The starting design is a 92-residue helical minibinder that sits against the protein component of ribonuclease P from Actinomycetota, mainly through binder helices 1 and 2, with further contacts from helix 4. All structures and effects described here are computed predictions, and none has been confirmed by experiment.

Target sequence: MLAKSARLTESGDFARATKSGIRYSSTNFVGYLYLGELDEPARAGLIISKAVGSSVARHRLARKIRHCIFDNYASLPTGSLLVIRGLNNSAEADCKSEIATVVANLVRKAKDHAATK

Starting binder sequence: SLENEMESLSLTILWALNQMGMHPAADEIFEAFEAGDWEGVYRLALRLRRRAKRELAEVRGNPEREERRISLEKLIGYVEQFIAVYREYAAQ

Here is the predicted structure of the unmutated complex.
Amino acid sequence: MLAKSARLTESGDFARATKSGIRYSSTNFVGYLYLGELDEPARAGLIISKAVGSSVARHRLARKIRHCIFDNYASLPTGSLLVIRGLNNSAEADCKSEIATVVANLVRKAKDHAATK
Amino acid sequence: SLENEMESLSLTILWALNQMGMHPAADEIFEAFEAGDWEGVYRLALRLRRRAKRELAEVRGNPEREERRISLEKLIGYVEQFIAVYREYAAQ
Repeated sequence: MLAKSARLTESGDFARATKSGIRYSSTNFVGYLYLGELDEPARAGLIISKAVGSSVARHRLARKIRHCIFDNYASLPTGSLLVIRGLNNSAEADCKSEIATVVANLVRKAKDHAATK
Repeated sequence: SLENEMESLSLTILWALNQMGMHPAADEIFEAFEAGDWEGVYRLALRLRRRAKRELAEVRGNPEREERRISLEKLIGYVEQFIAVYREYAAQ
């Protein structure tokens, strides 16, 4: 599971990721990745659609998503901010496969943008 | 794009509201946002701004409520940014 110190806790960082970050969408998730300070650990946060279900169901899904983010944590650039948005049917998604794909594409796109500066 | 800015501001407002324990307000805005109803989010943002400014006035000057004051000021800032961006979007 994603460590507490690796979780987004500030609205400013959340705003920065969703406003200025690279976006990638899969069937059940939207990912946002902002490349930031190189001397800080990467951090990640999430938002889950209310349509997923009850508070219990959403908490259960949040734990699952954090585990999937942790599995891909090493691929996140140092200083980056990741936000994963779980869409309506994300409770039934292949979270492991979809989040791995989302993260891989975000990192690739972010590197492509950095290379064109 | 203006739509990307509205999306980011909406998600940030939702996240902030939930962190502050304002879950019913967050739920209303989230529903409009997920429906793609930017005018709906805008109308809820206007109501939220009035409510947040009223509460800010109630907590301002109370050192025991400093953390709440800071959170309200940040929330109002994002809400005002959304309102401004929506007005620009709707004018086109």

On binder helix 1, N4 and E7 meet target R23, and E7 also reaches target Y32 and R85. Binder S8 and T12 lie against the target helix bearing A15, T18 and K19, while binder L11 and W15 cover a patch that includes target F14 and I47. On helix 2, binder D27, F30 and E34 follow the target from I47 to K50, and binder F33 rests on target R85. On helix 4, binder K74 pairs with target E10, and binder Y78 meets target S11, G12 and A15. Each step changes the binder and is compared with the reference, the best design up to that point.

Step 1 makes F30K on helix 2. Following this change, the binder is predicted to bind far less tightly, and the reference stays. The phenylalanine lies along target I47, I48, S49 and K50, whereas the lysine variant cannot be placed reliably. A positive charge beside target K50 may be unfavorable, although no new contacts are available to support that reading.

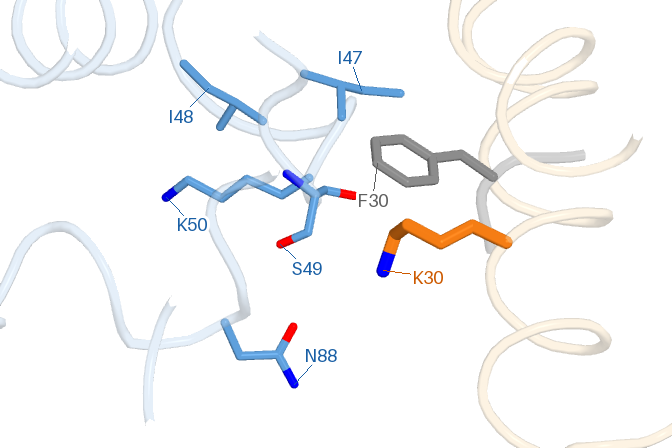
F30K beside target I47, I48, S49, K50 and N88, with the old side chain gray, the new one orange and target residues blue. Each close-up shows one of several predicted models, with close polar atoms joined by dashes; some don't hold up in repeat predictions, and the text doesn't count them.

Step 2 makes D27L, also on helix 2. With the reference as the baseline, it sharply lowers predicted affinity and is not kept. The aspartate rests against target K50 and forms a salt bridge with it; with leucine, the binding geometry becomes uncertain. The likely cost is the loss of a charge partner for that lysine.

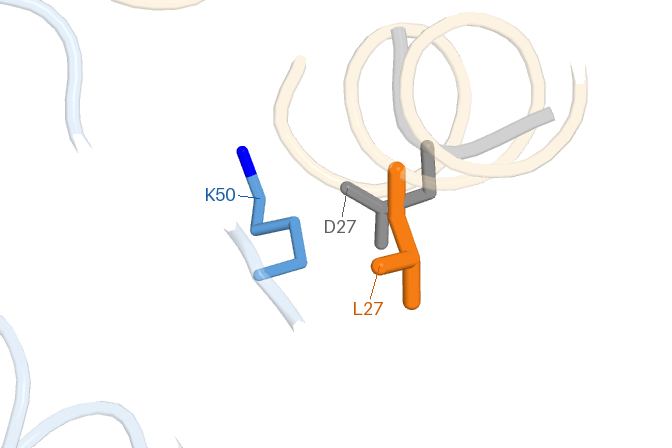
D27L beside target K50.

Step 3 makes Q19R on helix 1. For this binder, the change is predicted to help binding, and it enters the reference. The glutamine has no consistent partner, while arginine hydrogen-bonds to the backbone of target T9, plausibly because its longer side chain carries a donor as far as that loop. Elsewhere, binder L11 gains contact with target F14, and binder W15 loses contact with target I47.

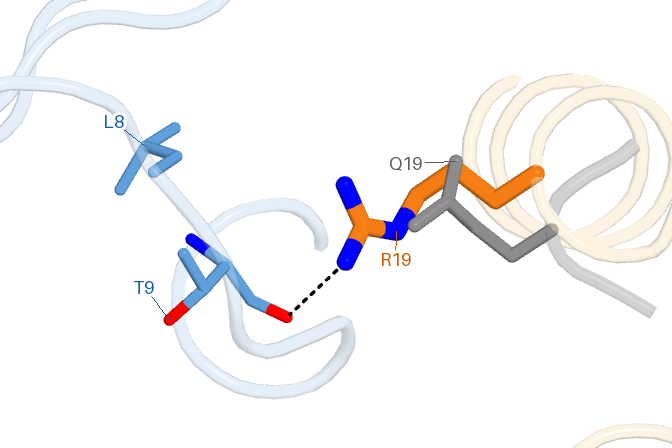
Q19R beside target L8 and T9.

Step 4 makes S8A on helix 1. It merits a look because it greatly impairs modelled binding, so serine is retained. The serine hydrogen-bonds to target T18 and to the backbone of target A15 and K19. Alanine still fits against target T18 and K19 but makes none of these bonds, which points to the hydroxyl as the important feature.

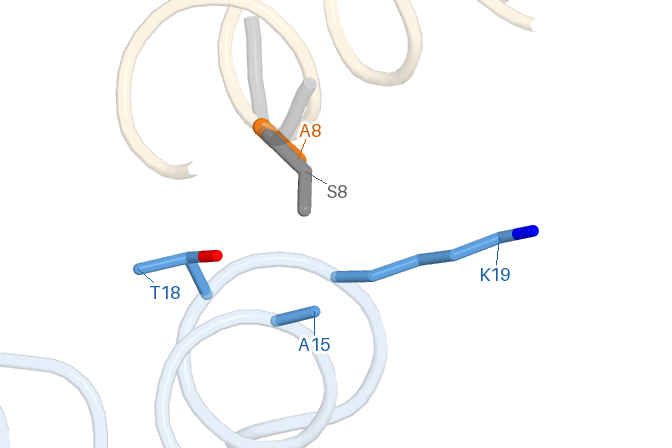
S8A beside target A15, T18 and K19.

Step 5 makes R19Y. Next to the reference, this variant is expected to bind far worse, and it is set aside. The arginine bonds to the backbone of target T9, while the tyrosine variant has no dependable placement. A rigid ring may be less able than a flexible arginine to present a donor to this loop.

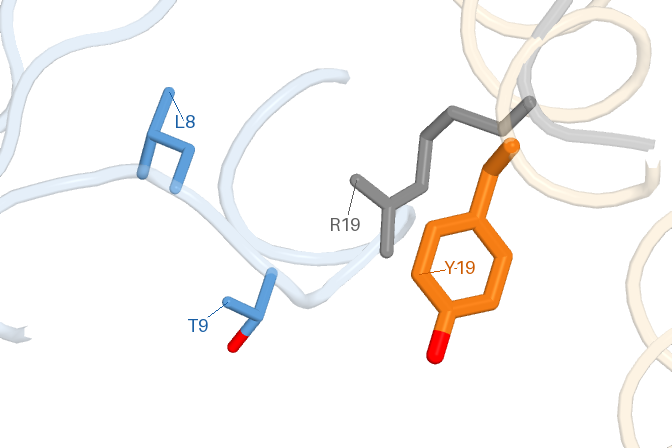
R19Y beside target L8 and T9.

Step 6 combines S8R and L14V on helix 1. Following these changes, the binder is predicted to hold the target far less tightly, and neither is kept. In the reference, binder S8 bonds to target A15, T18 and K19, and binder L14 only grazes target I47; the variant's position is unresolved. Arginine probably crowds the serine's site, but its effect cannot be separated from that of the shorter valine.

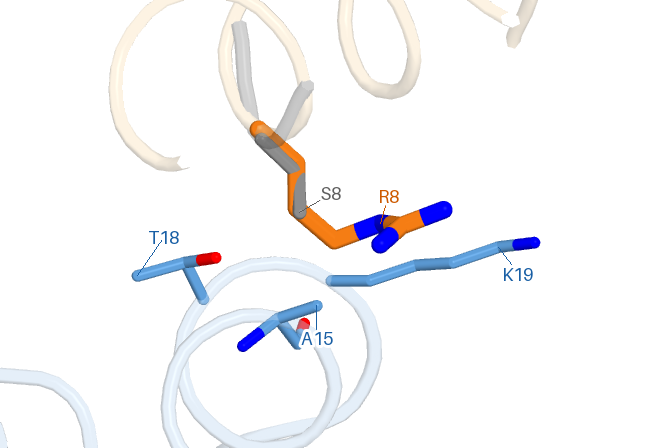
S8R beside target A15, T18 and K19, with the variant laid onto the earlier design's pose.

Step 7 combines E5D on helix 1 with Y78F on helix 4. Against the reference baseline, the pair raises predicted affinity, and both changes are carried forward. The glutamate lies against target K19, which the shorter aspartate hardly reaches. Phenylalanine keeps the ring against target S11 and A15 but gives up hydrogen bonds to target S11 and the G12 backbone. Binder T12 gains contact with target S11, while binder R19 loses its bond to target T9. These contacts do not readily explain the gain, and neither change can be credited alone.

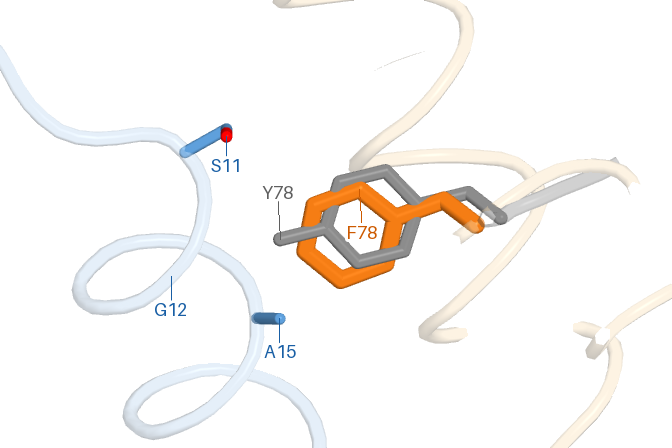
Y78F beside target S11, G12 and A15.

Step 8 makes E7D on helix 1. In this binder, it strongly hinders computed binding, so glutamate stays. In the current reference the glutamate hydrogen-bonds to target Y32, whereas aspartate only brushes target R23 and Y32. Binder L11 and T12 also lose contact with target F14. Since the charge is unchanged, reach appears to be what matters.

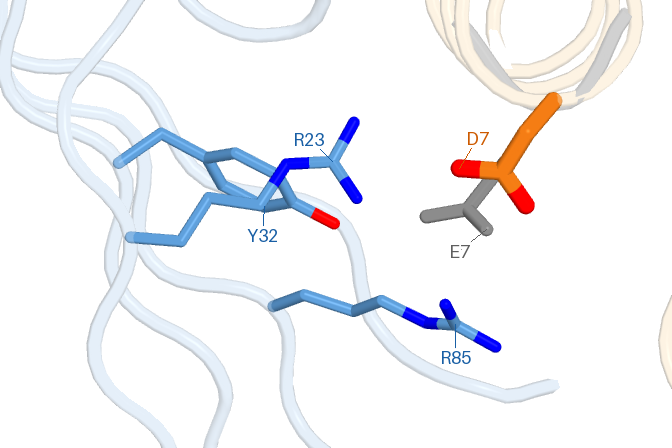
E7D beside target R23, Y32 and R85.

Step 9 makes E34D on helix 2. It is of interest because it improves predicted binding, and the variant becomes the reference. Both acids hydrogen-bond to target S49, but aspartate does so without the glutamate's additional packing. Binder R19 also comes to rest against target T9. The shorter side chain may make the same bond with less flexibility to give up.

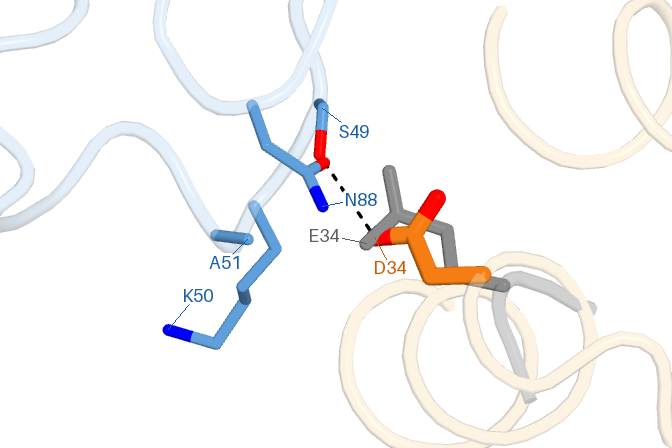
E34D beside target S49, K50, A51 and N88.

Step 10 combines R19Q and D34E, restoring the starting residues at both positions. Compared with the reference, the variant is predicted to bind worse, and it is not adopted. Binder R19, which here touches target T9 and again bonds to its backbone, gives way to a glutamine with no stable contact. The glutamate keeps the bond to target S49 and packs against it. Binder L14 and W15 gain contact with target I47, while binder T12 loses target F14. The result agrees with steps 3 and 9, though each reversal's share is unknown.

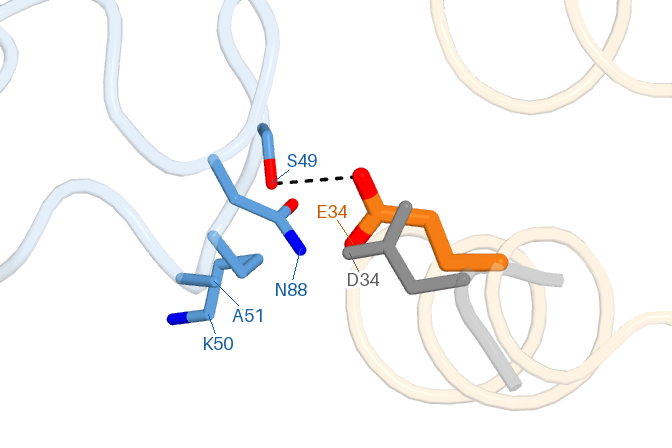
D34E beside target S49, K50, A51 and N88.

Step 11 combines S8M and L11V on helix 1. After these changes, binding is expected to be far weaker, and the reference stands. Binder S8 supplies hydrogen bonds to the target helix, and binder L11 sits against target F14, I47 and R85; no reliable arrangement emerges for the variant. Methionine adds bulk and removes the hydroxyl, while valine shortens a hydrophobic contact, so either or both could be responsible.

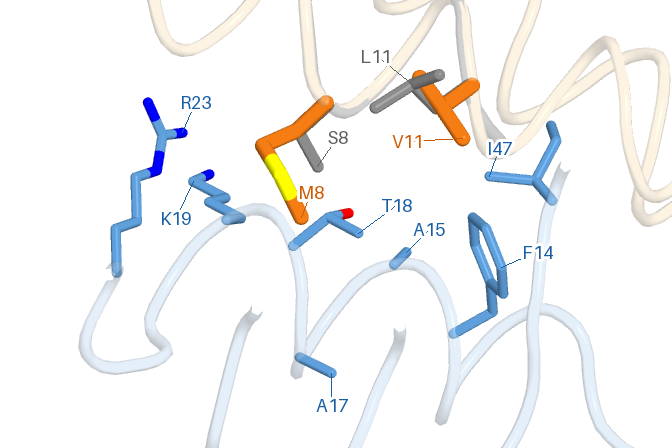
S8M and L11V beside target F14, A15, A17, T18, K19, R23 and I47, with the variant laid onto the earlier design's pose.

Step 12 makes F33Q on helix 2. Relative to the reference, it greatly lowers modelled affinity and is dropped. The ring lies against target R85, which glutamine scarcely contacts. Binder E7 also loses its bond to target Y32, and binder L11 its contact with target F14. A flat aromatic face suits an arginine side chain and may help seat the neighboring helix as well.

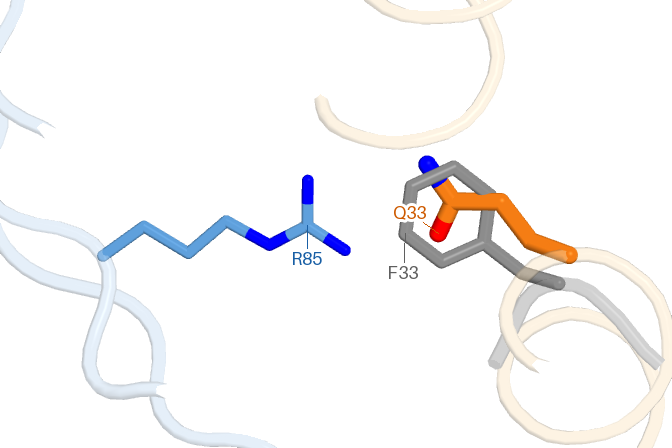
F33Q beside target R85.

Step 13 makes N4T near the start of helix 1. For this binder, the change is predicted to be roughly neutral, and the reference is unchanged. The asparagine makes only glancing contact with target R23 in this reference, and threonine is similarly marginal against target K19 and R23. The position seems to contribute little with either residue.

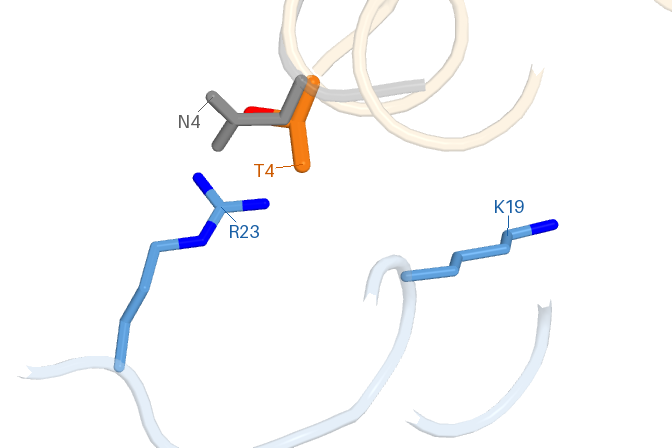
N4T beside target K19 and R23.

Step 14 combines W15Y on helix 1 with D34S on helix 2. The pair deserves attention because it severely impairs predicted binding, and neither change is retained. The tryptophan spans target L8, T9, E10, S11 and F14, and the aspartate bonds to target S49; the variant cannot be positioned with confidence. A smaller ring may cover the patch poorly, and serine may fall short of its partner, but the step isolates neither effect.

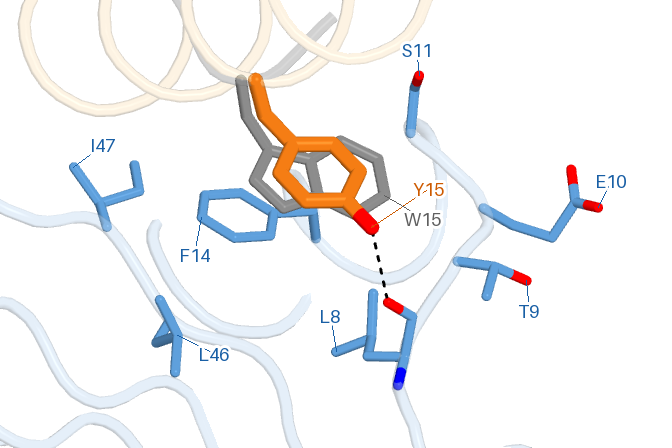
W15Y beside target L8, T9, E10, S11, F14, L46 and I47.

Step 15 makes L14I on helix 1. Next to the reference, this variant is predicted to bind better, and it takes over as the reference. Leucine only skims target I47, whereas isoleucine packs against it, although binder F30 loses contact with target K50. Branching closer to the backbone probably puts the same hydrophobic volume where the target strand can meet it.

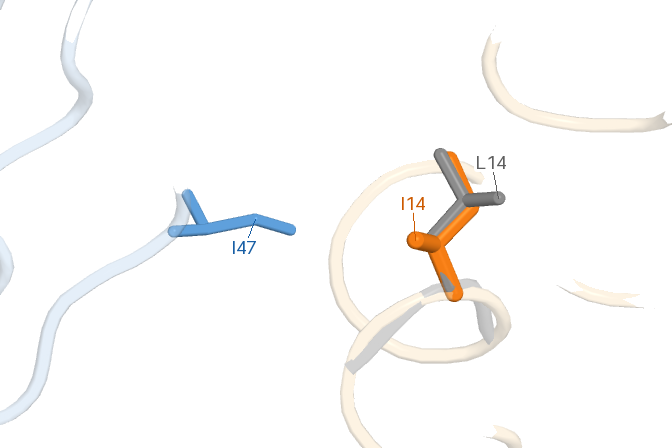
L14I beside target I47.

Step 16 makes R19Y in the updated reference. Following this change, the binder is expected to bind less tightly, so arginine stays. The arginine lies against target T9 and bonds to its backbone, while tyrosine makes only faint contact there. The penalty is smaller than in step 5, but both results suggest that arginine engages this loop better.

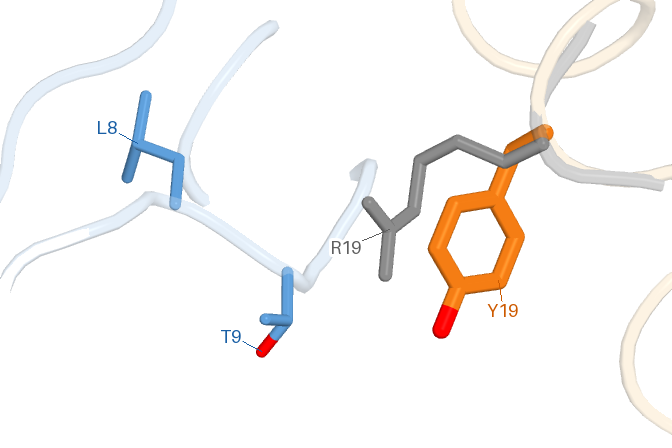
R19Y beside target L8 and T9.

Step 17 makes F30N. With the reference as the baseline, predicted affinity stays about level, and phenylalanine is retained. The ring lies on target I47, I48 and S49; asparagine instead hydrogen-bonds to the backbone of target I48 and rests against target S49 and K50. Binder D27 switches its salt bridge from target K50 to target R58, and binder D34 gains a bond to the target K50 backbone. Polar contacts apparently compensate for the ring, which suggests that the loss in step 1 owes more to introducing lysine than to removing phenylalanine.

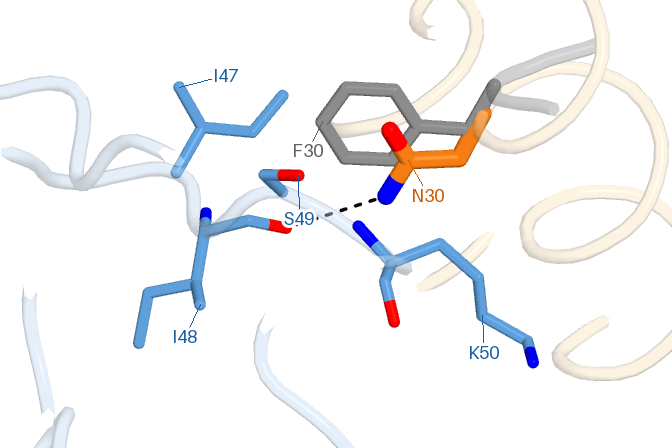
F30N beside target I47, I48, S49 and K50.

Step 18 makes E7D in the current reference. For this binder, the change is predicted to hinder binding severely, and it is not kept. Here the glutamate forms salt bridges with target R23 and R85 and a hydrogen bond with target Y32, while the aspartate variant has no well-defined binding mode. As in step 8, the shorter acid probably cannot span the gap.

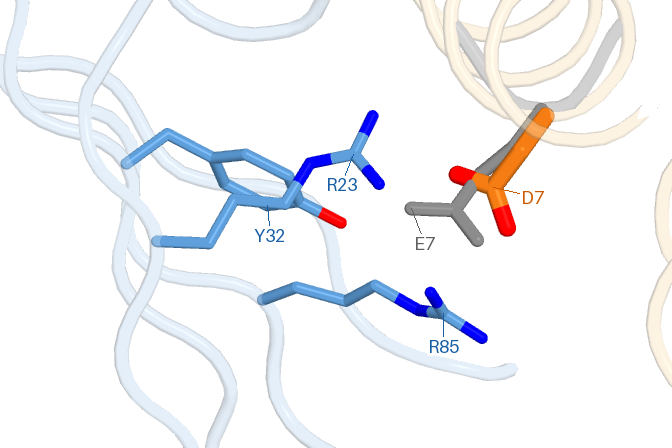
E7D beside target R23, Y32 and R85, with the variant laid onto the earlier design's pose.

The best design overall is the reference from step 15, which carries E5D, L14I, Q19R, E34D and Y78F. It is predicted to bind far better than the starting design, and its interface is modelled with confidence.

Final binder sequence: SLENDMESLSLTIIWALNRMGMHPAADEIFEAFDAGDWEGVYRLALRLRRRAKRELAEVRGNPEREERRISLEKLIGFVEQFIAVYREYAAQ

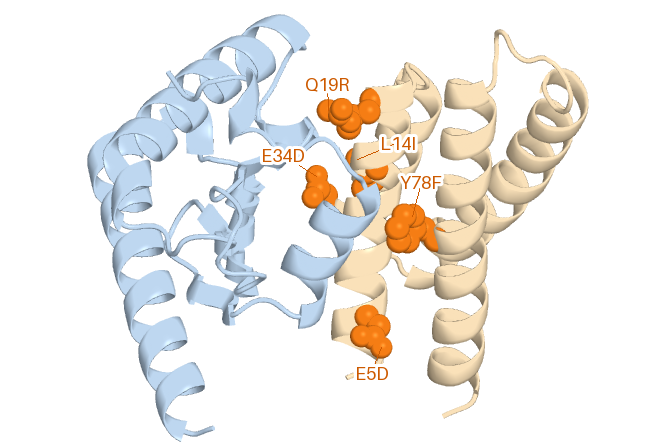
The whole final complex, with the target pale blue, the binder pale orange and side chains that differ from the start as orange spheres.

Against this target, the predictions favor a binder whose helix 1 combines well-placed polar groups with hydrophobic packing. Position 7 calls for glutamate, long enough to reach target R23, Y32 and R85, and position 8 for serine, whose small hydroxyl-bearing side chain bonds to the target helix. Isoleucine at 14 suits target I47, and arginine at 19 suits the backbone of target T9. Binder L11 and W15 cover the surface around target F14 and are best retained, although they are changed only in combinations.

On helix 2, the predictions favor an acid at 27 facing target K50, an aromatic ring at 33 against target R85, and aspartate over glutamate at 34 beside target S49. Binder position 30 accepts phenylalanine or asparagine, and position 4 asparagine or threonine, while binder D5 and F78 are supported only as a pair. The changes predicted to be worth avoiding are a shorter acid at 7, loss of the hydroxyl at 8, glutamine or tyrosine at 19, leucine at 27, lysine at 30 and glutamine in place of the ring at 33.